Designing a minibinder against a glutaredoxin domain-containing protein

The binder covers a surface made of one exposed helix and the neighbouring loops of its target, a glutaredoxin domain-containing protein from Bacillota. Methionines lie across this surface, alongside glycines, serines and an arginine. All structures and binding outcomes here are computed, with nothing measured at the bench.

Target sequence: MEKKVVVYSSESCMYCKQAKEFLKENNIPYVEKNVSTDMEARKELMAKGHMGVPVIYVDDVEMVGFDKPKLKELLGL

Starting binder, a helical design of 85 residues: SADDLRRFIRLARRGVRQARQQPDLTEEERRFIRAVDRALDRYGGSERFLDALIQIMAQHPDLGQFAFIGLAARDVRDALRAASD

Predicted structure:
């Protein structure tokens, strides 16, 4: 069963680029919600109480920022 | 709505506290955080904070990880103005 991965990202966000690059390199499918271009994504992130990106979900597990070792663990890599 | 404004202001206060704890802020990011903090002191609890934040964001166009907050402030302001019509 594949884990569901969602990445909240923005334009010009270095850690967002790194997170997406890591997921792509490991062939992990994910949904990107770009808070620079998507008003609904901004509303979602604000409602969750976050001021910054990236925020990454692996199923129901939230990771604020990009922590590569933890993301590997959550994905079973 | 007025609830959206209150939630946004709580977000901003928490965000300033959290950002001050970050060790790797650039000088521009530090100036932004101080400007937001001053605006919260002057206008916290009122719609004027949204205008102040939008103006602050215009002075700091390249704040990668924090950039969406200005867009969110515009969203809240637009929602408030639509509700008043």
């Amino acid at each position: 069963m594949e884990k569901k991965v969602v990445v909240y990202s923005s334009e010009s966000c270095m850690y967002c680029k790194q997170a997406k690059e890591f997921l792509k390199e490991n062939n992990i499918p994910y949904v990107e919600k770009n808070v620079s271009t998507d008003m609904e994504a901004r509303k979602e992130l604000m409602a969750k109480g976050h001021m910054g990106v990236p925020v990454i979900y692996v199923d129901d597990v939230e990771m604020v920022g990009f922590d590569k070792p933890k993301l590997k663990e959550l994905l079973g890599l | 709505s007025a609830d959206d404004l209150r939630r946004f202001i709580r977000l901003a206060r928490r965000g300033v506290r959290q950002a001050r704890q970050q060790p790797d802020l650039t000088e521009e990011e530090r100036r932004f955080i101080r400007a937001v903090d001053r605006a919260l002191d002057r206008y916290g609890g009122s719609e004027r904070f949204l205008d102040a934040l939008i103006q602050i964001m215009a002075q700091h166009p390249d704040l990668g990880q924090f950039a969406f907050i200005g867009l969110a402030a515009r969203d809240v302001r637009d929602a408030l103005r639509a509700a008043s019509d």

At the start, Phe8 and Leu11 of binder helix 1 rest on target Met46. On binder helix 4, Gly64 and Gln65 make backbone hydrogen bonds to target Ser10 and Val53, respectively. Phe68 sits among target Val35, Leu45, Met51 and Gly52, Ile69 meets target Met51, and Leu71 and Asp75 reach target Arg42. Every edit is to the binder, and each round builds on and is compared with the best design so far.

Round 1 tries Phe8Leu/Val16Leu/Phe66Leu/Leu71His and scores below the starting design. Phe8 had covered target Met46, Val16 and Phe66 had grazed target Met51, and Leu71 had lain against target Ser36 and Arg42. The variant has no reliable modelled placement. Losing two aromatic rings may weaken packing, but no edit can be singled out.

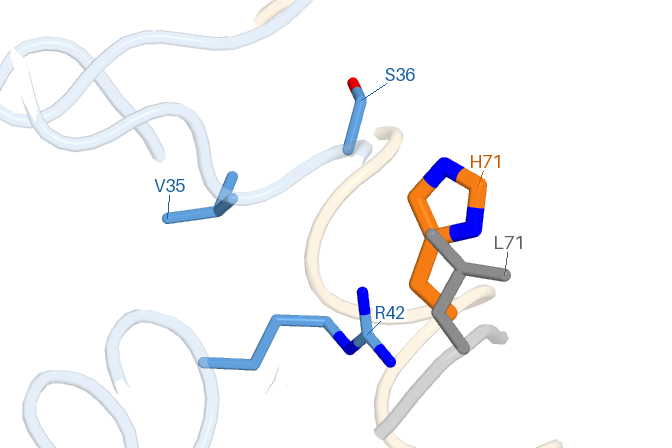
Leu71His beside target Val35, Ser36 and Arg42, with the old side chain gray, the new one orange and target residues blue. In every panel, a dashed line is a polar contact in that particular model; the discussion ignores those that don't recur across predictions.

In round 2, Arg14His/Asp75Glu leaves predicted binding essentially unchanged. His14 lies more fully against target Gly49 than the arginine did. Glu75 keeps both the contact with target Met39 and the salt bridge to target Arg42, suggesting that either length of acid serves. The edits are not kept.

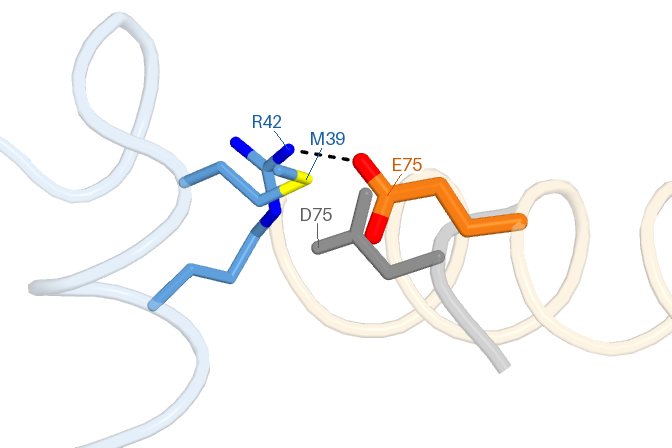
Asp75Glu with target Met39 and Arg42.

Round 3, Asp24Asn/Phe68Val, gives a poorer predicted binder. Asp24 is in a loop with no lasting target contact, while Phe68 spans target Val35, Leu45, Met51 and Gly52. Valine offers less hydrophobic surface, which may matter with these binder neighbours, but the new complex is too uncertain to tell.

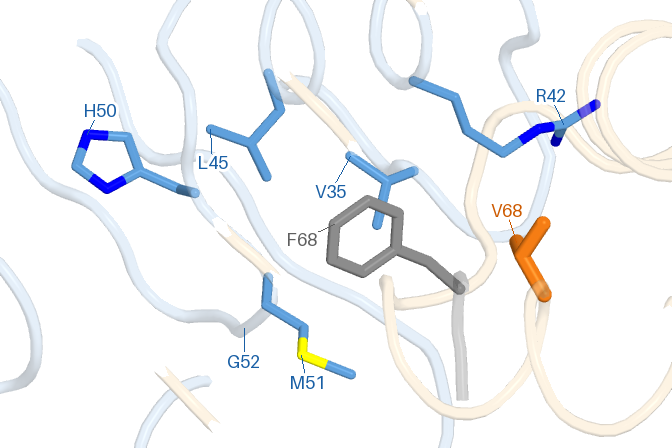
Phe68Val laid onto the earlier pose, near target Val35, Leu45 and Met51.

Round 4 brings Ala58Arg/Gln59Glu/Phe68Ala/Ala83Glu, which is predicted to impair binding. Alanine removes the same ring, and the other edits add charges at positions in helices 3 and 4 that had no steady hold on the target. No dependable pose emerges, and the two effects cannot be separated.

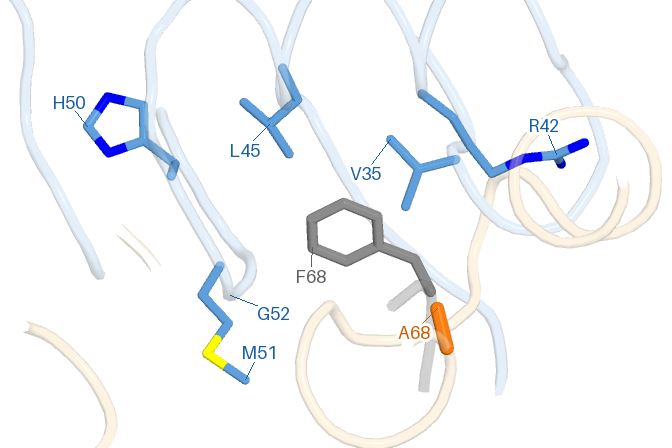
Phe68Ala laid onto the earlier pose, near target Val35, Leu45 and Gly52.

Round 5 makes Leu11Gln/Gln18Asn, which scores far above the start and becomes the best design so far. Both edits are in helix 1. Gln11 keeps the leucine's contact with target Met46 and extends to target Ala47. Asn18 hydrogen-bonds to the backbone of target Gly49, where Gln18 had no steady partner. A glycine leaves its backbone accessible, and the shorter amide plausibly has the reach to meet it, though the gain belongs to the pair.

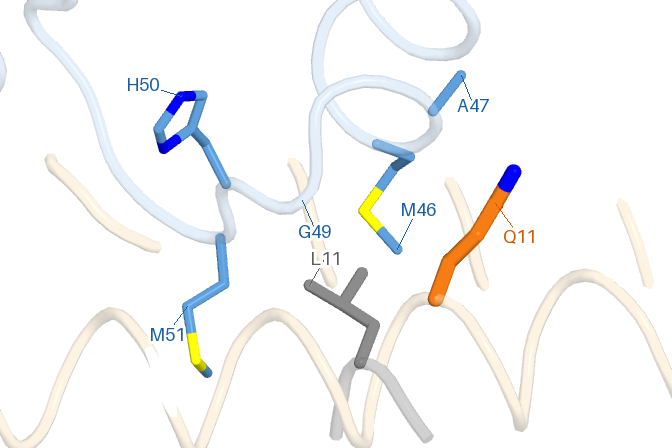
Leu11Gln beside target Met46, Ala47 and Gly49.

With Gln11Glu/Phe68Ala in round 6, predicted binding is greatly reduced. The first edit puts a charge where a neutral amide lay on target Met46 and Ala47. The second removes a ring whose contacts now also include target Arg42, Met46 and Val53. The variant cannot be placed with confidence, but partly burying an acid is one possible cost.

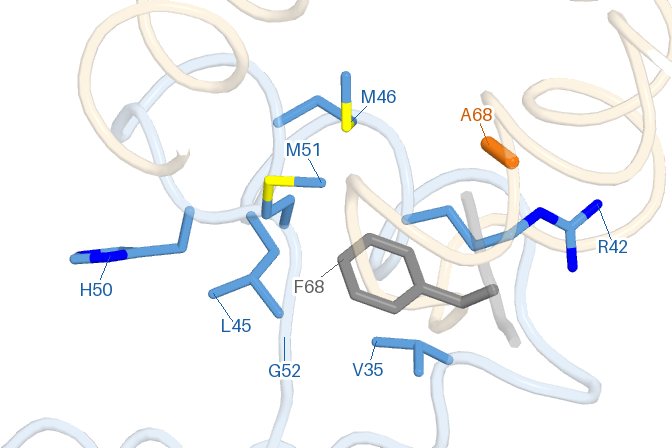
Phe68Ala laid onto the earlier pose, among target Val35, Arg42, Leu45 and Met46.

Round 7, Phe8Ile/Gln11Gly/Gly15Asn/Gly64Glu, scores far below the best design so far. It trims two side chains that cover target Met46, and adds bulk at Gly15, close to target Gly49 and Met51, and at Gly64, bonded to target Ser10. Lost packing, crowding and a helix loosened by the new glycine are all plausible, with no trustworthy pose to decide among them.

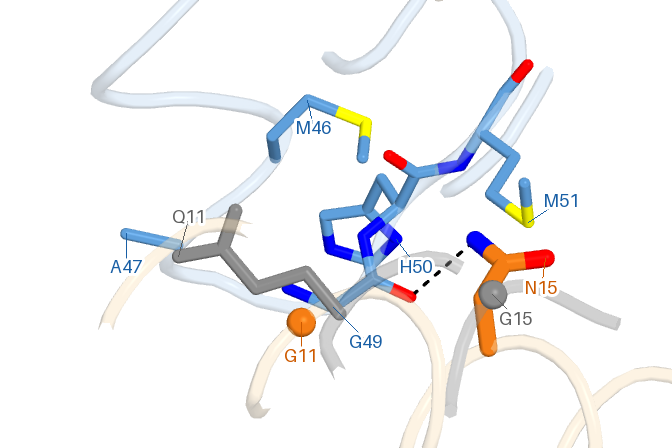
Gly15Asn and Gln11Gly beside target Met46, Ala47, Gly49 and Met51.

Round 8 introduces Gln22Trp/Val36Lys/Gly64Leu/Gln65Val and yields a much poorer predicted binder. Gln22 had touched target Val64, and Val36 had rested on target Met51, an unlikely partner for a charged lysine. Positions 64 and 65 carried the backbone bonds to target Ser10 and Val53, which branched side chains might distort. The new contacts remain unresolved.

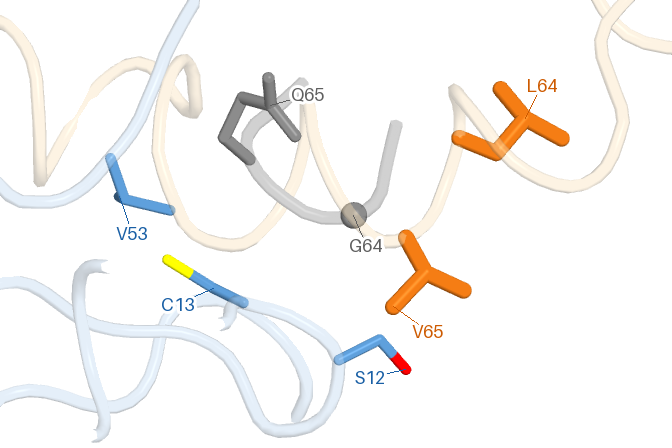
Gln65Val and Gly64Leu laid onto the earlier pose, by target Ser12, Cys13 and Val53.

In round 9, Arg14Met/Ala19Glu/Glu29Asp/Gln65Val is predicted to impair binding severely. Arg14 had lain on target Gly49, while Ala19 and Glu29 had brushed target Met51 and Tyr15, respectively. Again no firm pose results. Valine at 65 may disturb the backbone pairing with target Val53, although an acid beside the methionine could also be responsible.

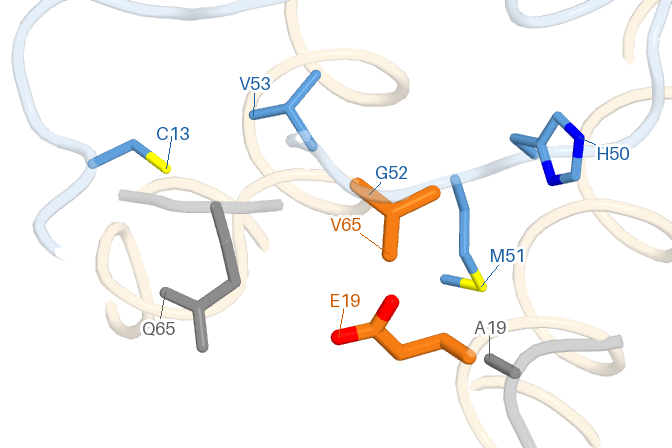
Gln65Val and Ala19Glu laid onto the earlier pose, by target Cys13, Met51 and Val53.

Round 10, Phe68Tyr/Leu71Lys, scores about level with the best design so far and is not kept. Tyr68 retains most of the ring's contacts, losing target Val53 but gaining a hydrogen bond to the backbone of target His50. Lys71 lies along target Ser36 and Arg42 as leucine did. The new bond may only repay the cost of taking a hydroxyl out of water.

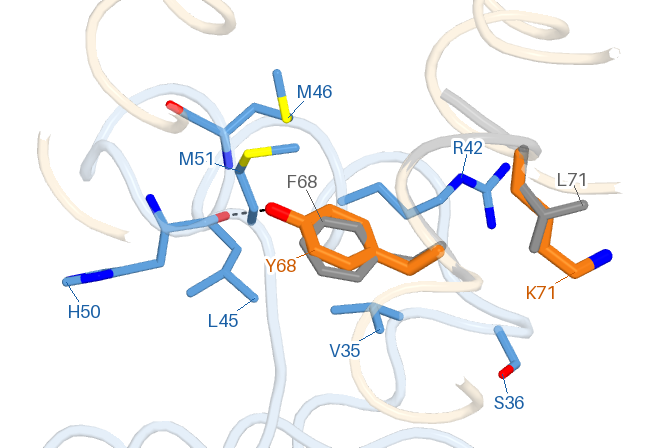
Phe68Tyr and Leu71Lys with target Ser36, Arg42, Leu45 and His50.

After Ala2Asn/Gln11Leu/Phe66Tyr/Phe68Ala in round 11, predicted binding is about the same. Asn2 stays clear of the target, Leu11 still covers target Met46 and Ala47, and Tyr66 still covers target Met51 and Gly52. Ala68 reaches only target Val35, and binder Val16 loses target Met51. The contacts do not explain why this costs so little, but a ring at 68 is evidently dispensable in this setting. None of these edits carries forward.

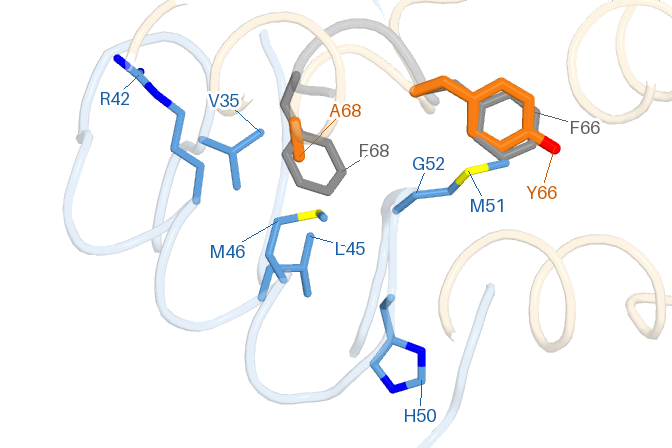
Phe68Ala and Phe66Tyr with target Val35, Met51 and Gly52.

Round 12 tries Arg14Phe/Val16Ile/Phe32Tyr/Leu71Gln and is a poorer predicted binder. Phe14 and Ile16 preserve the contacts with target Gly49 and Met51. However, Tyr32 in helix 2 only skims that methionine, and Gln71 keeps target Arg42 while losing target Ser36. Thinner packing at these two sites may account for the decline.

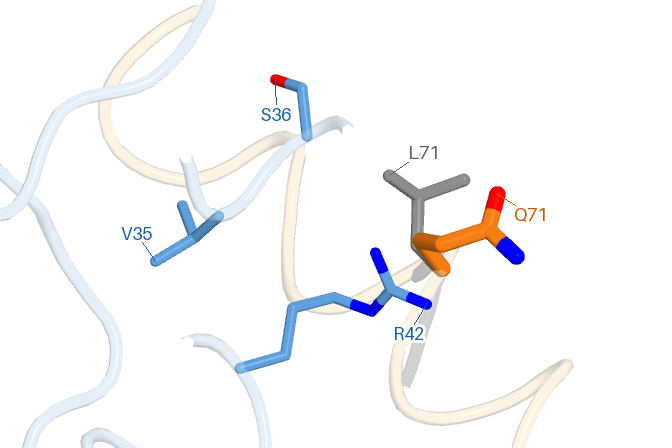
Leu71Gln beside target Val35, Ser36 and Arg42.

Glu29Gln/Phe66Met/Leu71Lys/Asp75Phe, in round 13, sharply reduces predicted binding. Glu29 had only grazed target Tyr15, but Phe66 had covered target Met51 and Gly52, and Asp75 had paired with target Arg42. Phenylalanine cannot form that salt bridge, and Lys71, tolerated earlier alongside the acid, may now repel the arginine. Without a credible pose, this remains an inference.

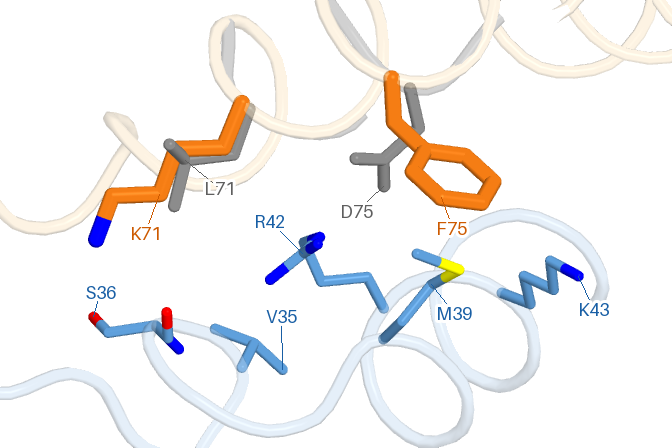
Leu71Lys and Asp75Phe laid onto the earlier pose, by target Met39, Arg42 and Lys43.

Round 14, Gln11Lys/Leu71Ala, scores far below the best design so far. Lysine brings a charge to the contact with target Met46 and Ala47, and alanine shortens the side chain that met target Ser36 and Arg42. The complex is again uncertain. Both charges tried at 11 accompany large losses, hinting that the site prefers a neutral residue.

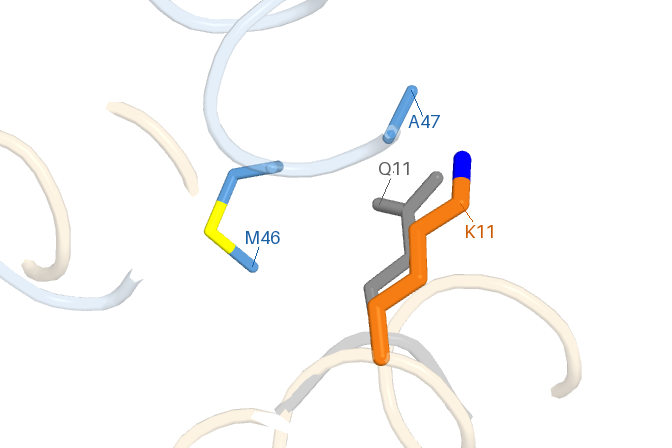
Gln11Lys beside target Met46 and Ala47.

Round 15 makes Gln21Lys/Gly64Ala/Phe68Val/Leu71Asp, a far better predicted binder that becomes the best design so far. Lys21, like the glutamine before it, has no steady target contact. Ala64 trades the hydrogen bond to target Ser10 for packing against target Ser12. Val68 keeps target Val35, Arg42, Leu45 and Gly52, while Asp71 leaves target Ser36 and sets a second acid against the arginine.

Elsewhere, binder Gly15 gains a backbone hydrogen bond with target Gly49, Asn18 meets target His50, and Glu29 hydrogen-bonds to target Tyr15. A smaller residue at 68 and a better charge match may together let the binder settle more closely. Phe68Val was also part of the loss in round 3, so the credit goes to the combination.

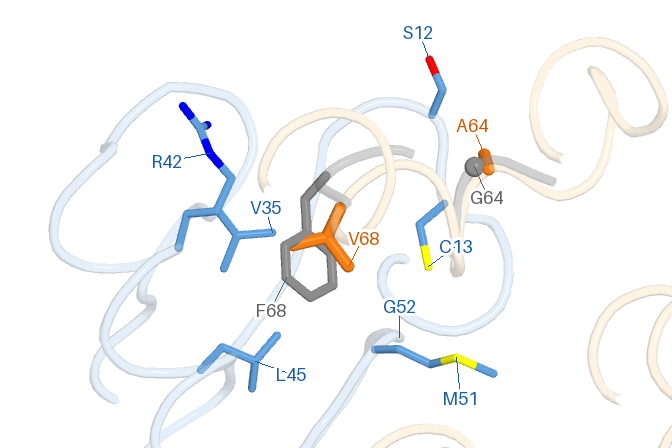
Phe68Val and Gly64Ala with target Ser12, Val35, Arg42 and Leu45.

In round 16, Gln11His/Gln22Thr/Gln65Ala/Ala72Lys is predicted to impair binding greatly. Gln11 and Gln22 had touched target Met46 and Val64, respectively, and Gln65 had lain against target Tyr15 and Val53, packing that alanine is unlikely to supply. Ala72 sat against target Arg42 and Met46, where a long positive side chain could both crowd and repel. No reliable placement shows which matters most.

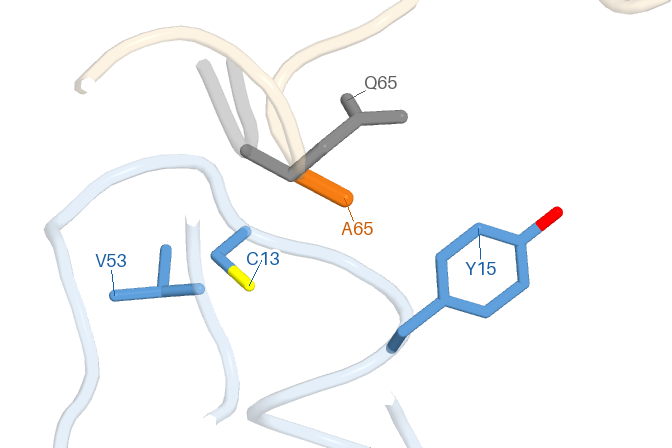
Gln65Ala beside target Cys13, Tyr15 and Val53.

Round 17, Gln22Ile/Gln55Glu, scores below the best design so far. Ile22 keeps the loop's contact with target Val64, and position 55 in helix 3 stays off the interface. Binder Gln65 loses its packing against target Val53, so the cost may be indirect.

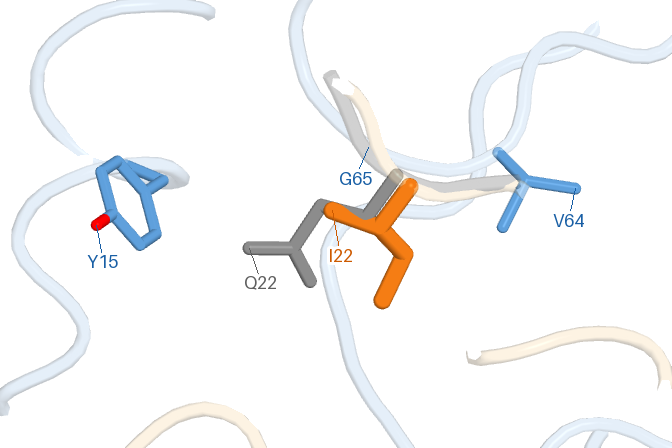
Gln22Ile beside target Tyr15, Val64 and Gly65.

The best design overall is that of round 15, carrying Leu11Gln/Gln18Asn/Gln21Lys/Gly64Ala/Phe68Val/Leu71Asp. It scores far above the start, and its interface is predicted with confidence.

Final sequence: SADDLRRFIRQARRGVRNARKQPDLTEEERRFIRAVDRALDRYGGSERFLDALIQIMAQHPDLAQFAVIGDAARDVRDALRAASD

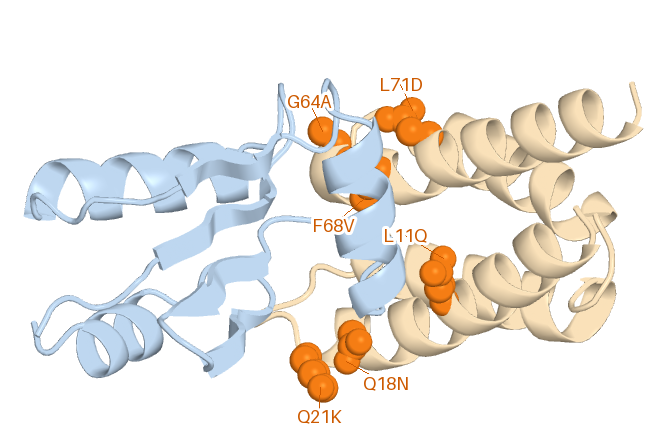
The final complex, with the target pale blue, the binder pale orange and side chains that differ from the start as orange spheres.

The predictions favor a binder that covers the target's methionines with nonpolar surface and hydrogen-bonds to the loop backbone beside them. Binder Phe8 and a neutral Gln11 cover target Met46, while Val16, Ala19, Phe32, Ile33, Phe66 and Ile69 surround target Met51. Gly15 and Asn18 bond to target Gly49, Gln65 to target Val53, and Glu29 to target Tyr15. On helix 4, the favored combination has small residues at 64 and 72, a compact hydrophobic one at 68, and acids at 71 and 75 facing target Arg42.

The predictions argue against a charge at binder position 11, bulk at 15, 64 or 72, charges beside target Met51, and the loss of binder Gln65 or the acid at 75. Each of these warnings comes from edits made in groups, and position 68 shows how differently one edit can fare as the rest of the binder changes.